# Mutations in an antibody Fv designed against TsaE

The target is the tRNA threonylcarbamoyladenosine biosynthesis protein TsaE from Mycoplasmatota: MLKQVICNSIADLDAFITQNLDFFKQKQILLLNGDLGAGKTTFVKRLALALGIHEPITSPSFNYVKTYEGLVHIDLYNYGGDIEEFEDYFENNIVAIEWASKTSFDFGDFLEIKAWINLENQHCFEIV

The starting Fv is: VH: QITLKESGPTLVKPTQTLTLTCTVSGFPWNRLKVHWIRQPPGKALEWLGVIRVFGQKLYNAAFMSRLTITKDNSKNQVVLTMNNMDPVDTATYYCAQLRKHFADKTYWGQGTLVTVSS VL: DIQMTQSPSSLSASVGDRVTITCKASQDISKYLAWYQQKPGKAPKLLIYDATNRKTGVPDRFSGSGYGTDFTFTISSLQPEDIATYFCQQLNSLSTTFGQGTKLEIK

Co-folded model of the target and the binder:
Amino acid sequence: MLKQVICNSIADLDAFITQNLDFFKQKQILLLNGDLGAGKTTFVKRLALALGIHEPITSPSFNYVKTYEGLVHIDLYNYGGDIEEFEDYFENNIVAIEWASKTSFDFGDFLEIKAWINLENQHCFEIV
Amino acid sequence: QITLKESGPTLVKPTQTLTLTCTVSGFPWNRLKVHWIRQPPGKALEWLGVIRVFGQKLYNAAFMSRLTITKDNSKNQVVLTMNNMDPVDTATYYCAQLRKHFADKTYWGQGTLVTVSS
Amino acid sequence: DIQMTQSPSSLSASVGDRVTITCKASQDISKYLAWYQQKPGKAPKLLIYDATNRKTGVPDRFSGSGYGTDFTFTISSLQPEDIATYFCQQLNSLSTTFGQGTKLEIK
């Protein structure tokens, strides 16, 4: 299992996701944390492709949640409601949640993925 | 294919405690949300309670003093405990996965008969 | 709790007849209503979800309509195998509730 990747290209992210895909499936809940522009939405796009989802993946920001076959994408940046309102989406899906650090909700067993841009302007991802 | 199966059938004497186990198979996730529902012979379905994905419990007010629902996600099991059983509690008991969103993904167990008699 | 009032309680009809069953919710439940068929000794079988959507594999003769508080279930042309009890369920709240059921018999 690779715990960190420093991306020189999108192919590096794809390899990182492919290497860890079974682990992501096992954990189900992926919390994507990082600053605006760090690559969280791009990570979801590449995860979706690795899952065989070919629909355009866009930020769910207007409705807070978008669903795909086997994948749910949640963006908590502007969400002020009860996280329990999303519970039906957590059954039988990988759930990728952006901006989860903005809530104190206890998701239980989850995987945190940290995204940042290093001093070399490369996108970095780490399983915490 | 997701399936649910209730333990039993069960014969219980009045005042005894009923324990039913719902085992969920074919569900790839360890985050169970399970409702318990009963149906007395010839009567309507009656909701008893739910244990939610994150463990919160909600019970029908008519039963909440006697009712406990717990789960063990590692075993894919949800357990109903109902104290002080009475002959009027004789019914078929179901566990079910019911959803507000994705409502087409609804799964019921086959049901288990619980008989309460001396 | 949200009360579901279903009518009629029983119904006798001939093969080929159009059958209509209604449910009324005590408060607005939006589209979050399901219709079930239940045969003796069997678990309920989902026919209609979200008030109007037929579950995959359910024959076209079964349909549902309504929104808010008033809901209707229809069998357009009754078949012999449709002998069962039918009931509605609201899923607007976690404390889901059921209609009392309609026993459908064929003359």

The site combines an acidic stretch of the target (E84, E87, D88, E91), hydrophobic side chains (I29, Y89, F90, F105, F107) and polar loop residues (Q28, N92, N93). Binder residues are marked HC (heavy chain) or LC (light chain), unmarked residues belong to the target, and numbering is sequential along each chain. All structures and binding effects are computed, and none is an experimental result.

## Trial 1. HC P28L + R99N

HC P28L + R99N scores above the starting design and becomes the template, the running best on which further mutations are made. HC P28 only grazes N92, whereas leucine rests against Q28, as HC R31 now does too. HC N99 keeps the contact with D88 but trades arginine's salt bridge to E91 for a hydrogen bond. Closer packing around Q28 may explain the gain, although neither mutation is tested alone.

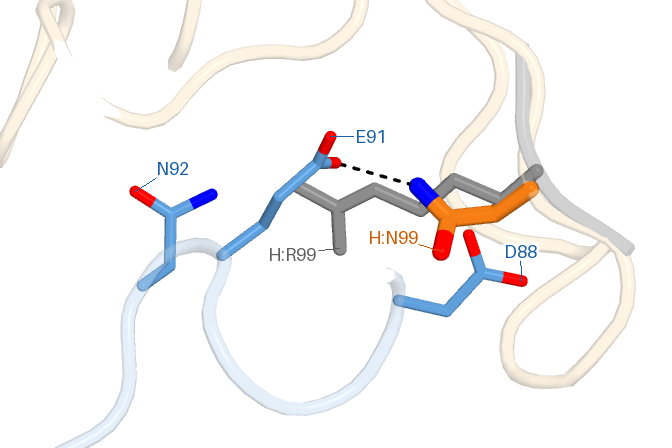
HC R99N beside D88, E91 and N92, with the old side chain gray, the new one orange and target residues blue. These views use one predicted model apiece and draw its polar contacts as dashes; the text follows the consensus of the predictions, so the two can differ.

## Trial 2. HC R31Y

Predicted binding is weaker with HC R31Y, so the template stands. Tyrosine preserves the packing against Q28 and I29 and the hydrogen bonds to the F107 and D109 backbone. However, arginine's hydrogen bond to Q28 disappears, as does the salt bridge from HC R52 to E84. A flexible arginine with several donors probably serves these scattered partners better than a rigid ring.

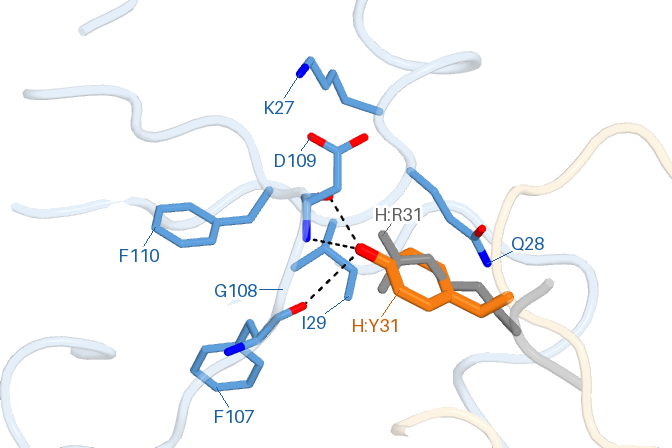
HC R31Y with Q28, I29, F107 and D109.

## Trial 3. HC L32N + F54R

HC L32N + F54R brings a large predicted loss and is dropped. The variant cannot be placed reliably on the target. In the template, HC L32 touches E91, and HC F54 nestles among F90, F105 and F107. A charge in that aromatic cluster is plausibly costly, but the two effects are not separated.

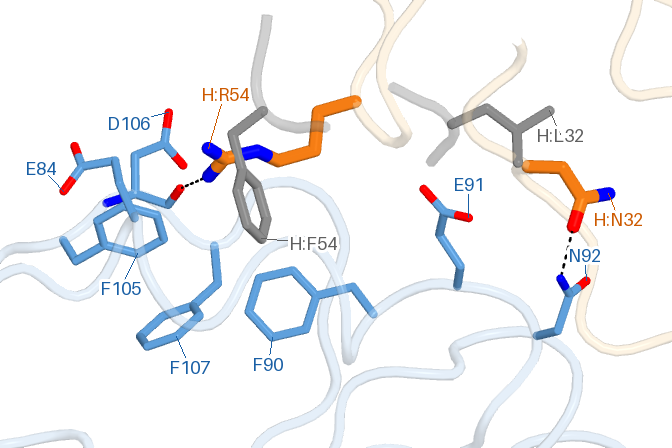
HC L32N + F54R with F90, E91, F105 and F107.

## Trial 4. HC R31N + R52N

HC R31N + R52N scores far below the template and is not kept. Its binding geometry is uncertain. Short, neutral asparagines probably cannot reproduce either the reach of HC R31 to the F107 and D109 backbone or the salt bridges of HC R52 with E84 and E87.

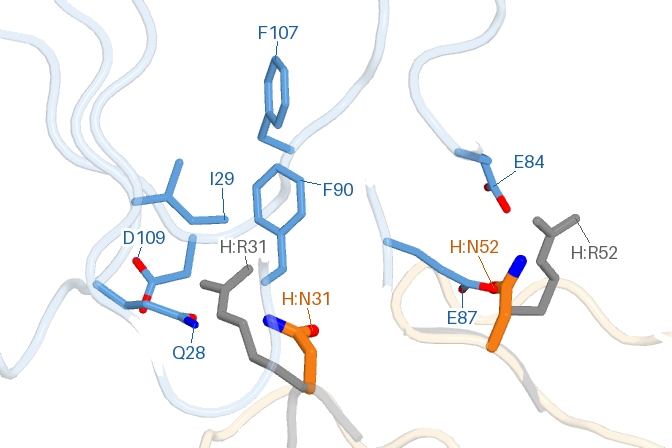
HC R31N + R52N laid onto the template's pose, near Q28, E84, E87, F107 and D109.

## Trial 5. HC R31I

HC R31I is predicted to be very harmful and is rejected. No dependable pose emerges, but here a single mutation is responsible. Isoleucine's side chain cannot donate the hydrogen bonds that arginine makes to Q28, F107 and D109, which suggests that hydrophobicity beside I29 is not enough.

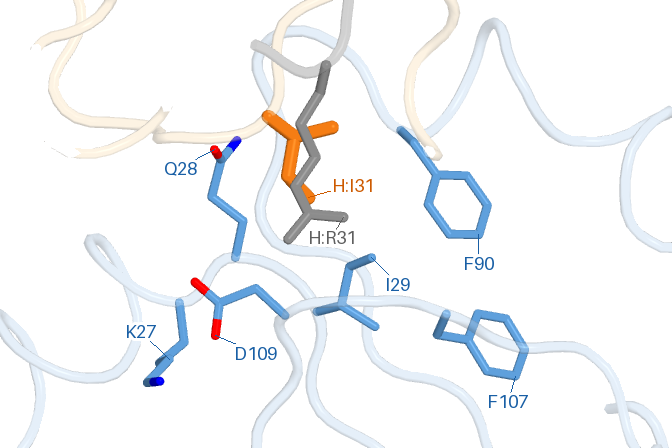
HC R31I among Q28, I29, F107 and D109.

## Trial 6. HC F54Y + Q56K

The predicted effect of HC F54Y + Q56K is strongly negative, and the template is retained. The pair adds a hydroxyl to the ring facing F90, F105 and F107 and replaces a glutamine that hydrogen-bonds to E84. Lysine might seem suited to that glutamate, but without a trustworthy model of the complex, the cause remains open.

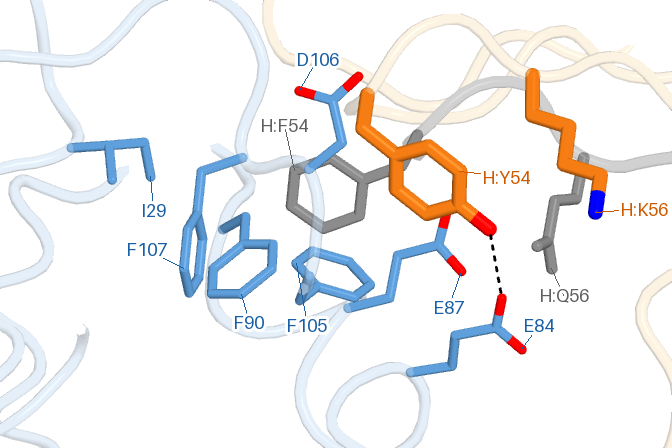
HC F54Y + Q56K with E84, F90, F105 and F107.

## Trial 7. HC L32S

HC L32S is predicted to be harmless but offers no advantage, so leucine stays. Serine barely reaches E91, against which leucine packs. Elsewhere, HC F27 gains contact with K25 and HC L28 with N92, while HC Q56 loses its bond to E84 and HC N99 its packing on D88. Either these shifts cancel or leucine contributes little.

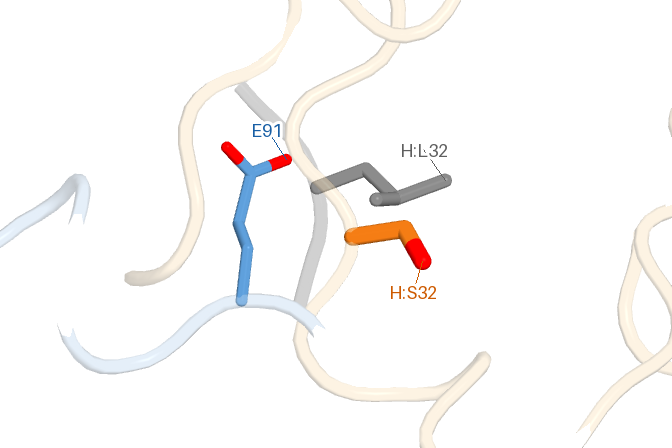
HC L32S next to E91.

## Trial 8. HC K33E

HC K33E gives a predicted loss and is set aside. Lysine forms salt bridges with E87 and D88, whereas glutamate puts a negative charge near D88 and E91. Neighboring contacts rearrange, with HC R52 exchanging E84 for D88 and HC K100 losing its backbone hydrogen bond to D88. Charge repulsion is the likely cause.

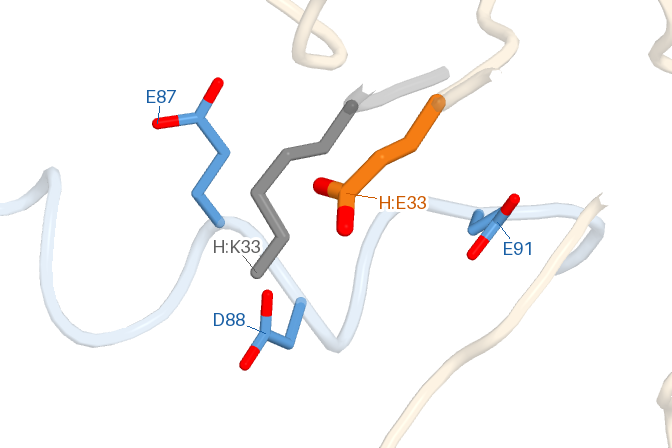
HC K33E facing E87, D88 and E91.

## Trial 9. HC K33N + V53H

With HC K33N + V53H, predicted binding is much weaker, and neither mutation is kept. The new contacts cannot be assigned with confidence. Asparagine removes the charge that pairs with E87 and D88, and histidine may crowd the place where HC V53 lies against E87 and E91. Either could account for the result.

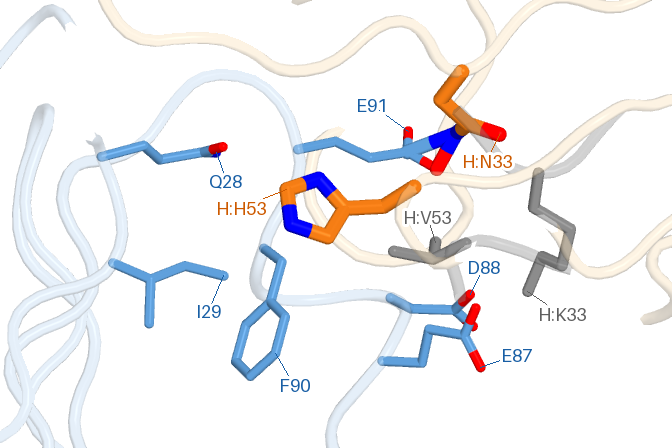
HC K33N + V53H with E87, D88, F90 and E91.

## Trial 10. HC R52F + K100V

HC R52F + K100V scores far below the template, which stays unchanged. The variant has no well-defined pose. Two positive charges leave the binder's face toward the acidic stretch. HC R52 pairs with E84 and E87 through its side chain, while HC K100 bonds to D88 through its backbone, so arginine is the likelier, though unproven, source of the loss.

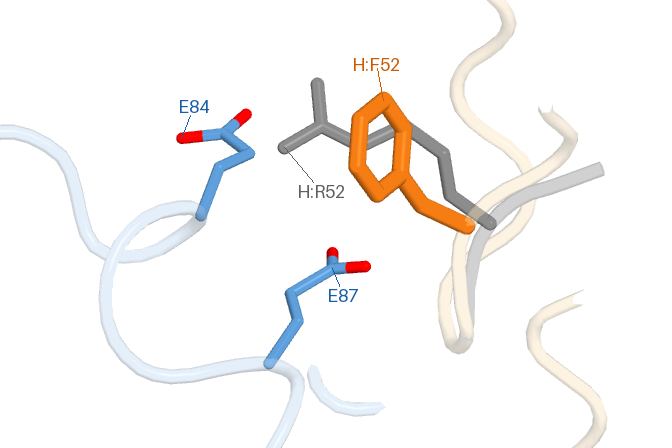
HC R52F beside E84 and E87.

## Trial 11. HC L32Y

HC L32Y produces a large predicted gain and joins HC P28L + R99N in the template. Tyrosine packs against E91 as leucine does, but the surrounding CDR-H1 loop gains hydrogen bonds: the backbones of HC G26 and HC L28 reach N92, and HC W29 reaches the K25 backbone. HC K33 gives up its contacts with E87, and HC R31 its packing on Q28. The larger ring may seat the loop more favorably, which would also explain why leucine and serine perform alike.

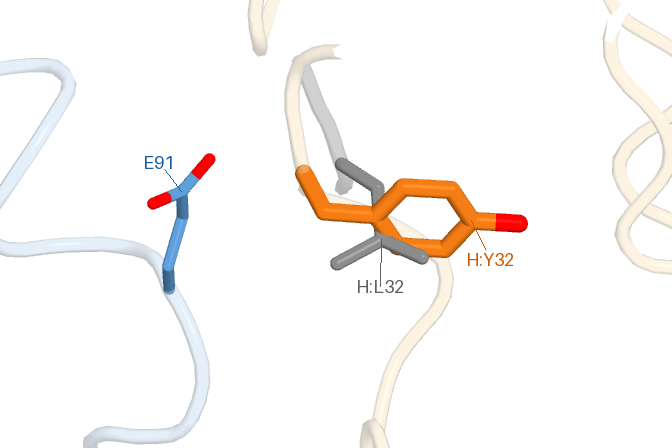
HC L32Y next to E91.

## Trial 12. HC F27K + W29T

Against the new template, HC F27K + W29T is predicted to be very harmful and is discarded. HC W29 spans K25, Q28, N92, N93 and I94, while threonine reaches only Q28. HC K27 scarcely meets N92, where phenylalanine packs. Both backbone bonds to N92 vanish, along with the contact between HC Y32 and E91, suggesting that one or both replaced rings help anchor the loop.

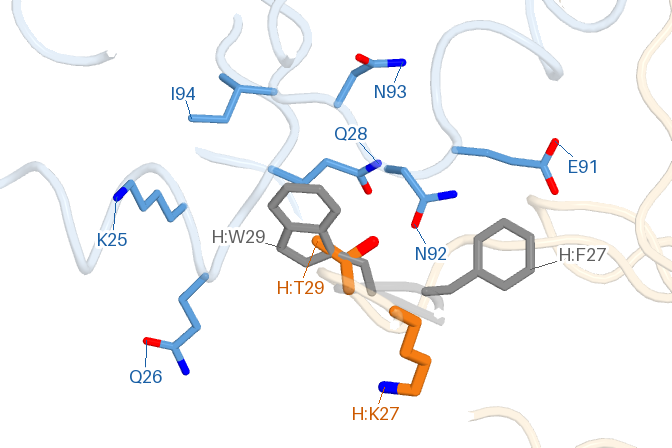
HC F27K + W29T with K25, Q28, N92, N93 and I94.

## Trial 13. HC F54Y

On its own, HC F54Y causes a large predicted loss, so phenylalanine remains. Tyrosine still contacts F90, F105 and F107 and even adds a hydrogen bond to the F107 backbone, but HC G26 loses N92 and HC R52 loses E84. Accommodating a hydroxyl in this hydrophobic cluster may cost more than the bond returns. This mutation could also account for trial 6.

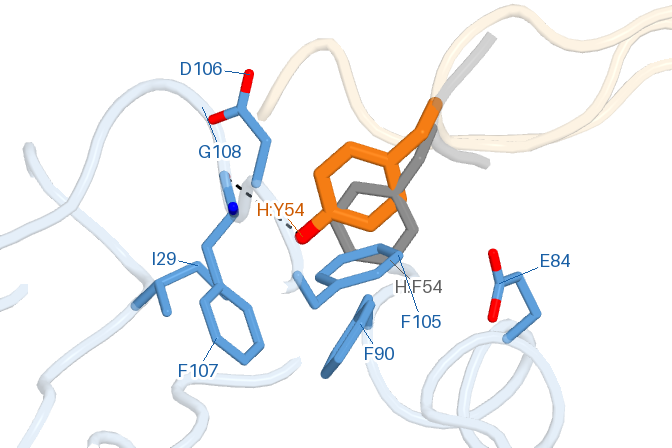
HC F54Y among F90, F105 and F107.

## Trial 14. HC W29S + R31K

The predicted effect of HC W29S + R31K is negative, and the pair is not adopted. Serine replaces tryptophan's broad packing with a hydrogen bond to Q28. Lysine retains the charge and the I29 contact but none of arginine's hydrogen bonds. New packing of HC L28 against N92 and N93 may partly compensate, and each mutation's share is unknown.

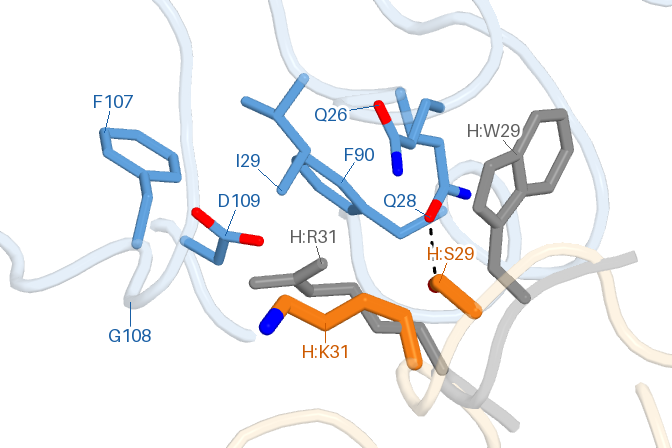
HC W29S + R31K with Q28, I29, F107 and D109.

## Trial 15. LC L94H

LC L94H scores about level with the template and is not carried forward. Leucine in this CDR-L3 position only brushes E87, while histidine hydrogen-bonds to it. HC R52 meanwhile loses its packing and salt bridge with E84, possibly offsetting the new bond.

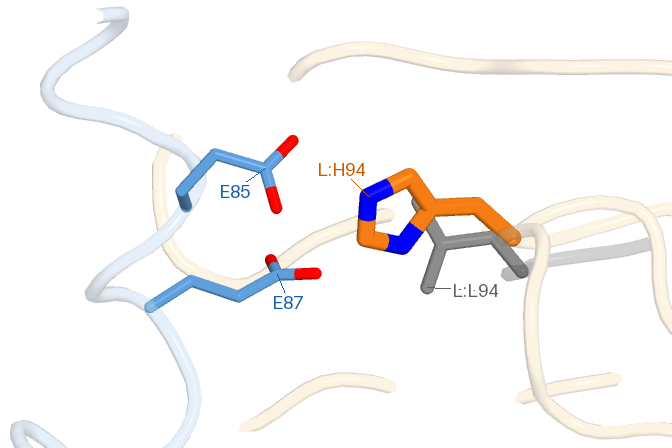
LC L94H near E85 and E87.

## What the target wants from a binder

The best design carries HC P28L + L32Y + R99N and scores far above the start, with a confidently predicted interface: VH: QITLKESGPTLVKPTQTLTLTCTVSGFLWNRYKVHWIRQPPGKALEWLGVIRVFGQKLYNAAFMSRLTITKDNSKNQVVLTMNNMDPVDTATYYCAQLNKHFADKTYWGQGTLVTVSS VL: DIQMTQSPSSLSASVGDRVTITCKASQDISKYLAWYQQKPGKAPKLLIYDATNRKTGVPDRFSGSGYGTDFTFTISSLQPEDIATYFCQQLNSLSTTFGQGTKLEIK

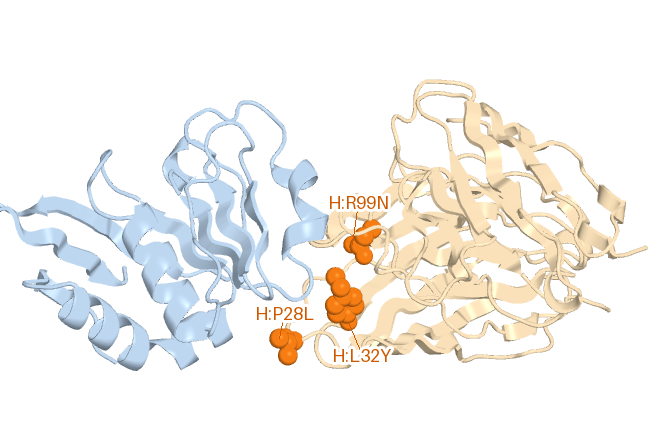
The final complex, with the target pale blue, the binder pale orange and the side chains of HC P28L + L32Y + R99N as orange spheres.

The predictions favor an interface carried by the heavy chain. In CDR-H1, they prefer a broad aromatic side chain at HC W29, a long hydrogen-bond donor at HC R31, and tyrosine at HC 32 against E91, with the loop's backbone bonded to N92. The acidic stretch is best met by positive charges at HC K33 and HC R52, although neutral HC N99 is accommodated alongside HC L28. The cluster of F90, F105 and F107 favors the nonpolar ring of HC F54. HC H101 and HC F102 cover D88 and Y89, but no alternatives are tested there.

The predictions argue against a negative charge at HC 33, polar groups at HC 54, replacement of HC R31, and combinations that shrink HC W29 or neutralize HC R52. An added hydrogen bond does not by itself ensure stronger predicted binding.